Mutating a nanobody against an LpdD-like chaperone-like domain

A glutamate on a strand near the start of the target chain stands out as the only acidic residue in a site made largely of helix. The target is an LpdD-like chaperone-like domain-containing protein from Desulfitobacteriaceae, and the binder is a nanobody. Nothing here is assayed: structures and binding effects all come from a model.

Target sequence: MWQGQEGEGRCLLTLILTDTGNGIHGLLTGGEKPHIGGVVLALPRPSLSGGGWSSDVYITPVPGHKDVDVARTAAETLARELRLPVAITAGIHSDHLCPEELSKIICHCNTLTSSALAFFKNKN

Starting nanobody, numbered sequentially along the chain: QVQLQESGGGLVQPGGSLRLSCAASGDVSSINVVGWYRQSPGKQRELVATITSSGRTFHVYSVKGRFTISRENAKNAWYLQMNSLKPEDTGVYYCHAVFRNFDDSWGQGTQVTVSS

Backbone model:
């Protein structure tokens, strides 16, 4: 199990990842009213443009919630780089986010993803 | 293109201290996370510690309280302060960087030997 945090206040994110043996399951939470806003499943595949890997993304959103969009990049990236299936439950909610706050949340999620890659990459 | 070079390894007695340095050259502005890894003879390479561009750190359980990862912003350098060294800390220590595009780069490693 790996856990990381980035940001502060309304923009604090927590990512918890568990190795299931042949895949990774995760929880991405944040904001003032954490909840379950959806699930992202990313499956690794060879890139269609040749050279390297990509992933296919499947999303089950809770209607009216967009926090899976933030988790999408993390799941997609981890699946591609680790060549493992990755499922992340997203639960990020804050009322009236301004564009600057949303940009911080996206940057924090990308930093958490980079930290997770550092932790998991040498297991493959 | 970023290149990483480790330094500061050597021979030290149990209970001693060493400070490892990792210097980055090239376009370092894209580095998002730096980590130290170690590889003991006959074992797989393992994570020791990470530090993010925001300064948040992670240390594995076996080194927590003894090792401290840090960054010197002015020199594009990262450090691993290793205190209370034990023979099981012996190995080759590698610097690792994850970039904002999620590519990564490895240094060539520096030997740490803890022996009486």
């Amino acid at each position: 199990m790996w856990q990381g945090q980035e940001g502060e206040g309304r923009c604090l994110l927590t990512l918890i990842l568990t190795d299931t043996g042949n895949g990774i399951h995760g929880l991405l939470t944040g904001g003032e009213k954490p909840h379950i806003g959806g699930v992202v499943l990313a499956l690794p595949r060879p890139s269609l443009s040749g050279g390297g890997w990509s992933s296919d993304v499947y999303i089950t959103p809770v209607p009216g919630h967009k926090d899976v969009d933030v988790a999408r990049t993390a799941a997609e990236t981890l699946a591609r780089e680790l060549r493992l299936p990755v499922a992340i439950t997203a639960g990020i909610h804050s009322d009236h986010l301004c564009p600057e706050e949303l940009s911080k949340i996206i940057c924090h999620c990308n930093t958490l993803t980079s930290s997770a890659l550092a932790f998991f990459k040498n297991k493959n | 293109q970023v290149q990483l070079q480790e330094s500061g390894g050597g021979l030290v007695q149990p209970g001693g201290s060493l400070r490892l340095s990792c210097a980055a050259s090239g376009d370092v502005s894209s580095i998002n996370v730096v980590g130290w890894y170690r590889q003991s003879p006959g074992k797989q390479r393992e994570l020791v510690a990470t530090i993010t561009s925001s300064g948040r750190t992670f240390h594995v359980y076996s080194v927590k309280g003894r090792f401290t990862i840090s960054r010197e912003n002015a020199k594009n350098a990262w450090y691993l302060q290793m205190n209370s060294l034990k023979p099981e800390d012996t190995g080759v220590y590698y610097c690792h960087a994850v970039f904002r595009n999620f590519d990564d780069s490895w240094g060539q490693g520096t030997q740490v030997t803890v022996s009486s």

The first mutation is N to G at position 32, in CDR1. N32 hydrogen bonds to and packs against the target's T111 and S114. The predicted call on binding is strongly unfavorable, so the starting design stays. No reliable pose emerges, probably because glycine has no side chain to meet those two hydroxyls.

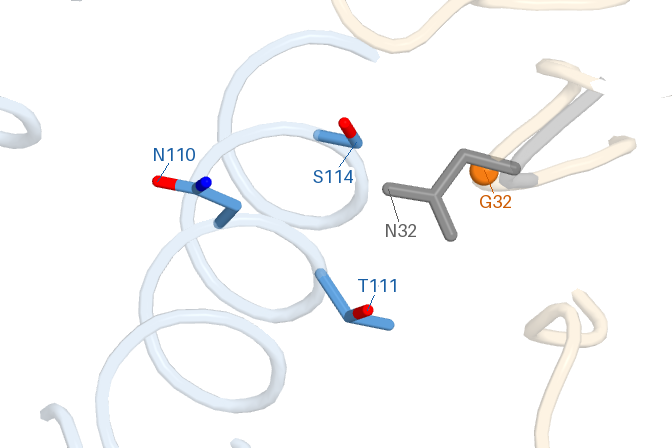
N to G at position 32, overlaid on the earlier pose near target T111 and S114, with the old side chain gray, the new one orange and target residues blue. In every panel, a dashed line is a polar contact in that particular model; some don't hold up in repeat predictions, and the text doesn't count them.

Next is R to T at position 56, in CDR2. R56 lies against the target's Q5 and E6 and hydrogen bonds to the backbone of Q5 and G7. Predicted binding is far worse than that of the best design so far. T56 makes only a hydrogen bond to E6, and presumably lacks the reach to do more.

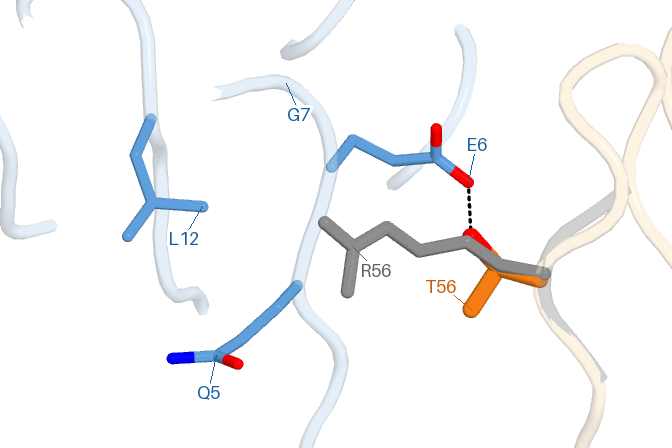
R to T at position 56, with target Q5, E6 and G7.

Nearby comes S to Y at position 54, where the serine hydrogen bonds to the target's E6. This makes predicted binding stronger, and Y54 is carried forward. The ring packs against target E6, H108 and T111, while the binder's N32 loses T111 and R56 loses its bond to the Q5 backbone. The added packing may help, but these mixed changes don't settle the reason.

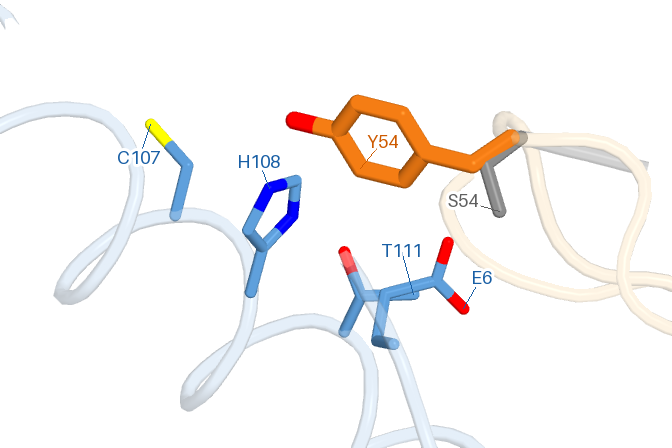
S to Y at position 54, with target E6, H108 and T111.

In CDR3, take F to I at position 102. F102 rests on the target's helical residues T77, N110, T113 and L117. The model suggests this renders the binder far less potent, and it cannot place the complex with confidence. Isoleucine is hydrophobic too, so the ring's size and flat shape probably matter.

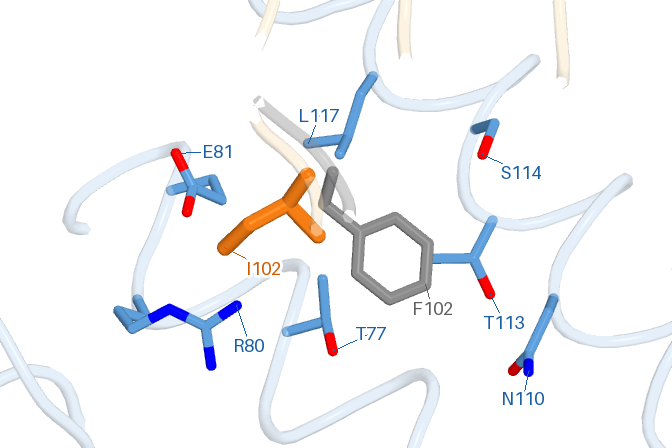
F to I at position 102, overlaid on the earlier pose near target T77, N110, T113 and L117.

The next design pairs R to Y at position 56 with F to Y at position 102. R56 contacts the target's Q5, E6 and G7, and F102 covers its helical patch. If both go ahead, the best design so far is expected to remain much the better binder. There is no dependable pose, and either the lost arginine or the added hydroxyl at 102 could be responsible.

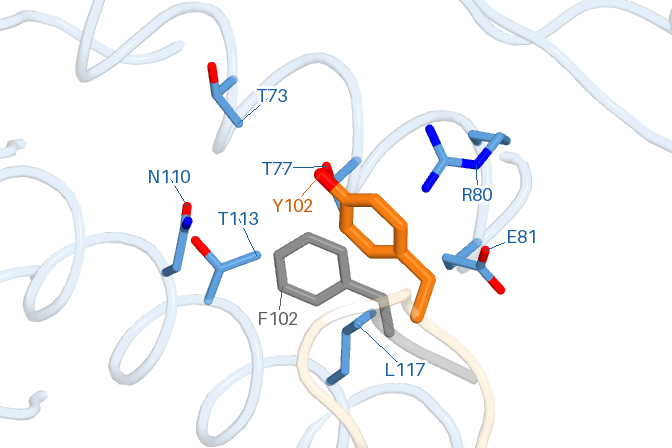
F to Y at position 102, overlaid on the earlier pose near target T77, N110, T113 and L117.

Another pair is Y to G at position 54 and D to N at position 104. Y54 packs on target E6, H108 and T111. D104, which starts out salt bridged to target K121, has no consistent contact at this stage. The variant gives a large predicted affinity loss and no trustworthy pose. Glycine may loosen CDR2, but the two effects can't be separated.

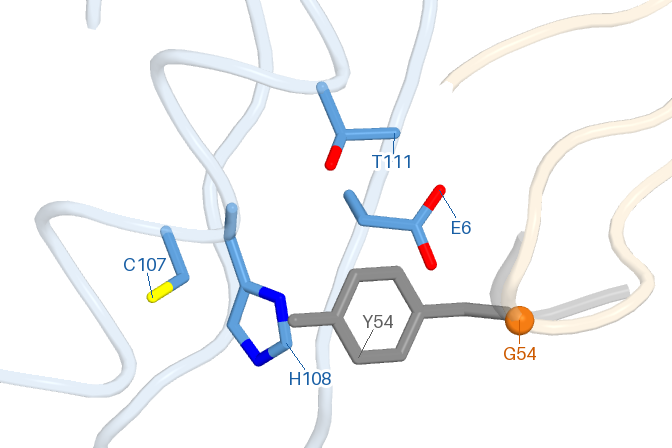
Y to G at position 54, overlaid on the earlier pose near target E6, H108 and T111.

Now consider F to Q at position 58, in CDR2, with F to L at position 99, in CDR3. F58 leans on the target's F119, and F99 only grazes S114. The computed verdict is favorable, and both mutations are kept. Q58 hydrogen bonds to target W2 and the Q3 backbone, while L99 still just grazes S114. The binder's N32 regains T111, and R56 forms a salt bridge with E6. An amide plausibly suits the exposed strand, though neither mutation is tested alone.

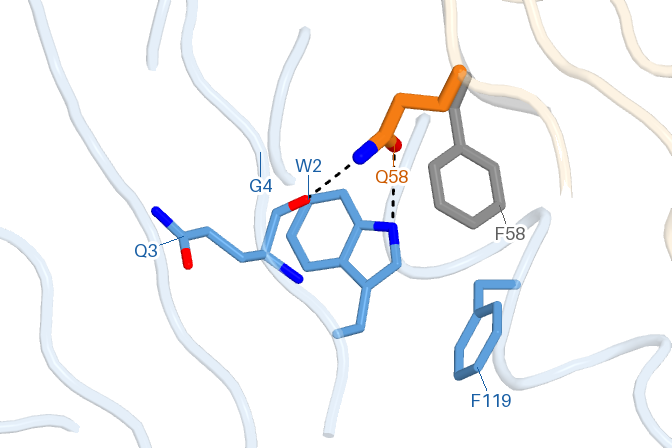
F to Q at position 58, with target W2, Q3 and F119.

Back in CDR1 is N to D at position 32, where the asparagine again bonds to and packs on target T111 and S114. Modelled binding is about on par with the best design so far, which keeps N32. Aspartate retains both hydrogen bonds and loses only the packing on S114. A short side chain that accepts bonds from those hydroxyls seems sufficient.

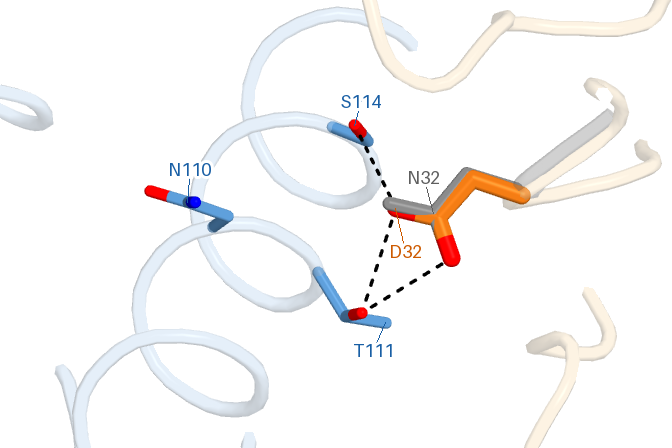
N to D at position 32, with target T111 and S114.

Then comes T to V at position 52, in CDR2. T52 hydrogen bonds to the target's E6 and packs on T111. The mutation makes predicted binding much weaker. Valine keeps the packing but has no hydroxyl for E6, which is the likely problem. The interface also shifts: the binder's N32 loses T111, Y54 loses H108, and D103 approaches the like-charged target E81, despite some new packing by F102 and D104.

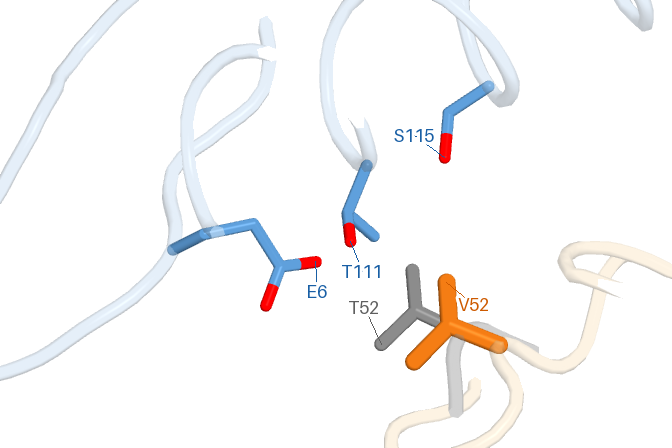
T to V at position 52, with target E6, T111 and S115.

The following design combines T to K at position 52 with F to I at position 102, replacing the residues on target E6 and T111 and on the patch around T77 and L117. By prediction, this leaves the binder far less potent, with no settled pose. I102 has already fared badly alone, so this says little about lysine.

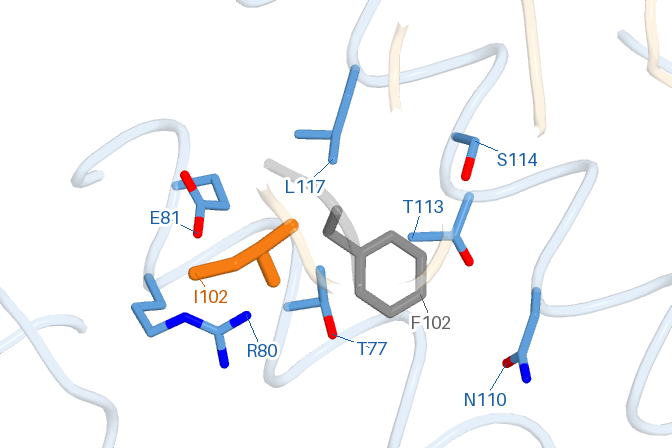
F to I at position 102, overlaid on the earlier pose near target T77, N110, T113 and L117.

Next is V to T at position 33, in CDR1, where the valine packs against the target's S114 and S115. If this goes ahead, the best design so far is predicted to bind far better than the variant. No convincing pose is found. Threonine is nearly the same shape, so its hydroxyl may be poorly accommodated in a close nonpolar contact.

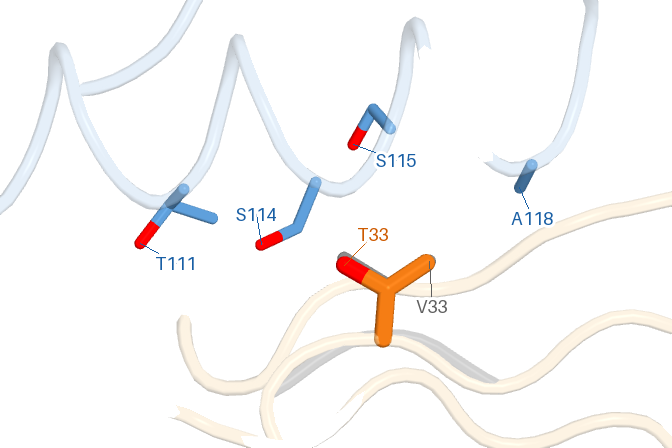
V to T at position 33, overlaid on the earlier pose near target S114 and S115.

In CDR2, T to K at position 50 replaces a residue that merely brushes the target's A118. The result is a large predicted affinity loss, and the pose is uncertain. So light a contact doesn't explain that, though there may be no room for a long, charged side chain.

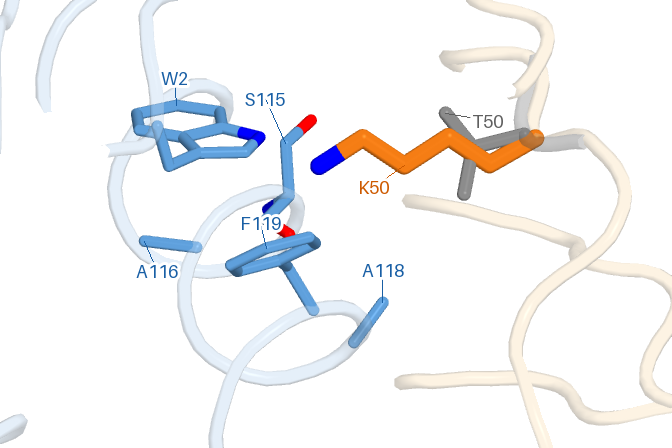
T to K at position 50, overlaid on the earlier pose near target S115, A118 and F119.

Take R to L at position 56. The arginine now packs on target Q5 and E6, bonds to the Q5 and G7 backbone, and salt bridges to E6. The model's call is strongly unfavorable, without a reliable pose. Leucine offers neither charge nor hydrogen bond donors. Together with the threonine and tyrosine designs, this suggests a need for arginine's length and charged tip.

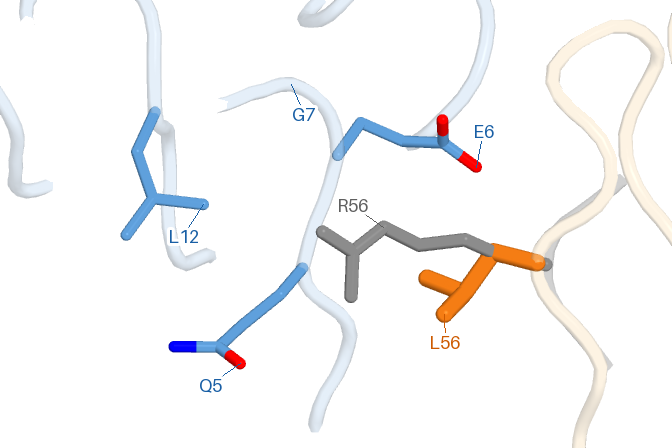
R to L at position 56, with target Q5, E6 and G7.

Then there is F to N at position 102, replacing the ring on target T77, N110, T113 and L117. Binding is predicted to be far worse than that of the best design so far. N102 touches only T77 and L117. The binder's N32 picks up hydrogen bonds to N110, but these apparently cannot make up for the lost hydrophobic coverage.

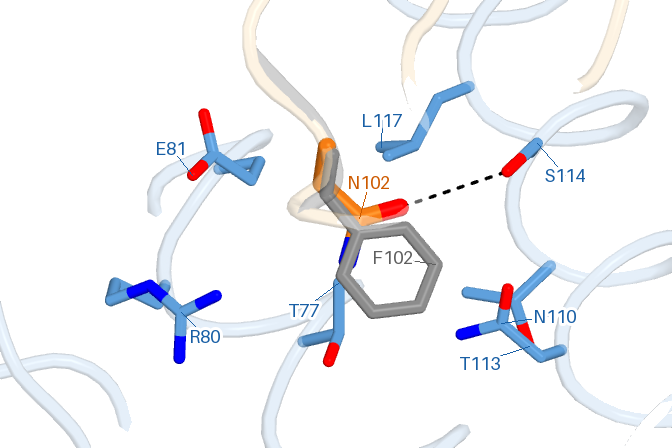
F to N at position 102, with target T77, N110, T113 and L117.

With V to F at position 33, a ring replaces the valine on target S114 and S115. This makes computed binding much weaker and leaves the pose unresolved. The ring is probably too bulky, so the position appears sensitive to size as well as polarity.

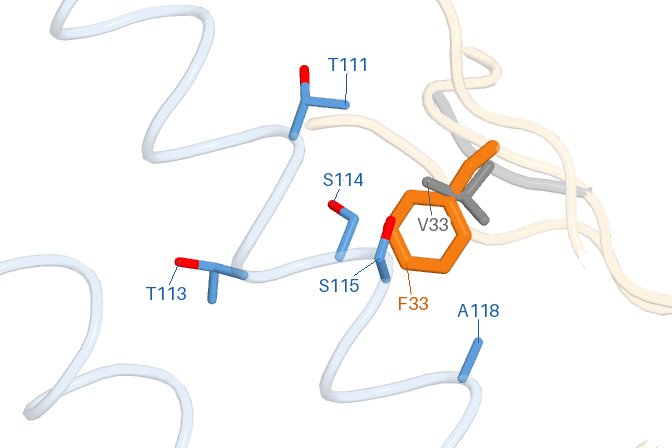
V to F at position 33, overlaid on the earlier pose near target S114, S115 and A118.

The next design has Y to L at position 54 and D to Y at position 104. Y54 covers target E6, H108 and T111, and D104 is again salt bridged to K121. The pair is predicted to render the binder less potent. L54 touches only E6, Y104 packs on K121 without the charge pairing, and the binder's T52 adds packing on E6. Either mutation could account for the drop.

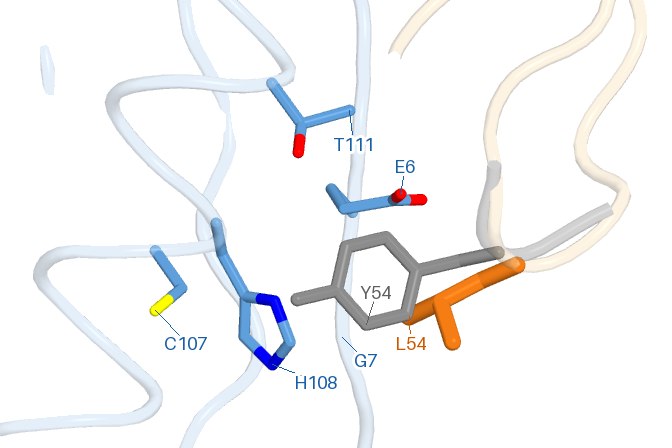
Y to L at position 54, with target E6, H108 and T111.

Consider F to R at position 102, again at the ring spanning target T77, N110, T113 and L117. Should it go ahead, the best design so far is expected to be the better binder by a wide margin. R102 touches only T77. A flexible, charged chain seems unable to cover the patch as phenylalanine does.

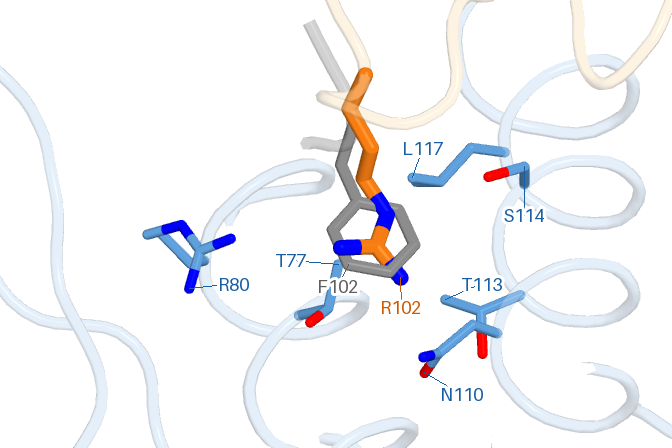
F to R at position 102, with target T77, R80 and L117.

At the base of CDR3 is H to R at position 96, where the histidine makes only glancing contact with target A118 and N122. The variant gives a predicted affinity gain and is carried forward. R96 hydrogen bonds to the backbone of target K121, and the binder's framework R45 gains a backbone hydrogen bond to N122. Arginine probably has the reach for a carbonyl just past the helix end, where positive charge is generally welcome.

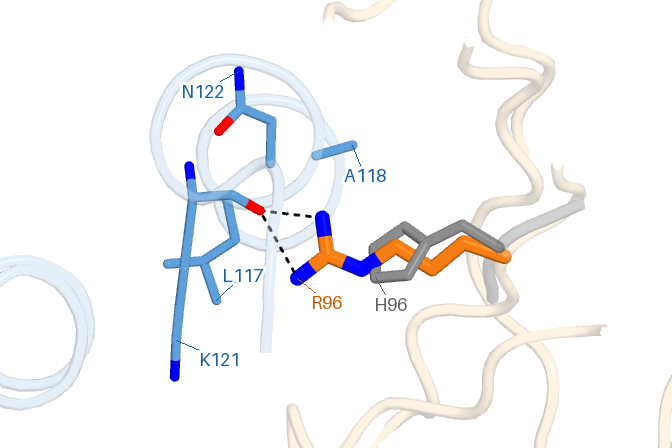
H to R at position 96, with target A118, K121 and N122.

Returning to CDR2, Y to P at position 54 removes the ring from target E6, H108 and T111. The predicted call is neutral, and Y54 stays. Proline hardly contacts E6 and T111, while the binder's T52 adds packing on E6. The contacts don't explain the tie. Proline may compensate by stiffening the loop, but in any case the aromatic ring appears dispensable.

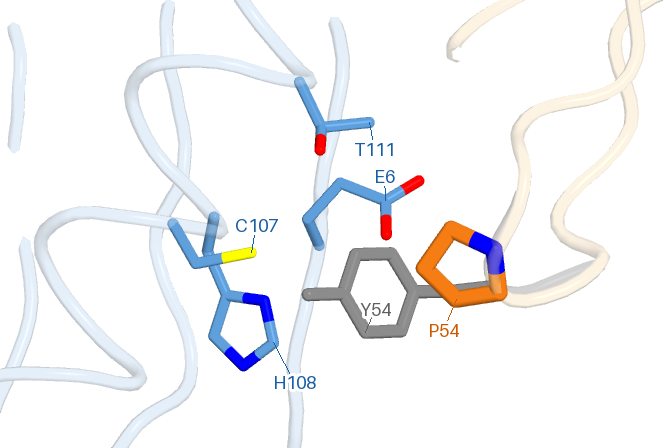
Y to P at position 54, with target E6, H108 and T111.

The best design overall carries S to Y at position 54, F to Q at position 58, H to R at position 96 and F to L at position 99. It is predicted to bind far better than the start, with a confidently modelled interface.

Final sequence: QVQLQESGGGLVQPGGSLRLSCAASGDVSSINVVGWYRQSPGKQRELVATITSYGRTQHVYSVKGRFTISRENAKNAWYLQMNSLKPEDTGVYYCRAVLRNFDDSWGQGTQVTVSS

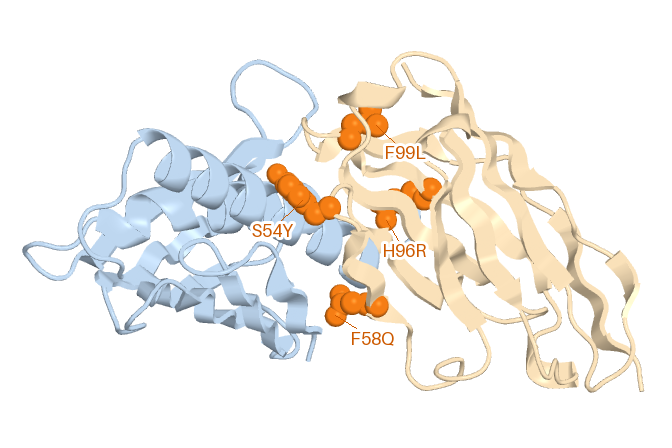
The whole final complex, with the target pale blue, the binder pale orange and side chains that differ from the start as orange spheres.

The predictions favor a polar grip on the target's early strand: a hydroxyl at binder position 52 for E6, and arginine at 56 for E6 and the neighboring backbone. Glutamine at 58 fits beside W2 and Q3, though its benefit is seen only together with L99. Position 54 accepts tyrosine or proline.

Along the helices, they favor asparagine or aspartate at binder position 32 for target T111 and S114, a compact valine at 33 against S114 and S115, and phenylalanine at 102 on T77, N110, T113 and L117. Arginine at 96 suits the K121 backbone. They argue against glycine at 32, added polarity or bulk at 33, lysine at 50, losing the hydroxyl at 52, and every replacement tried for R56 or F102.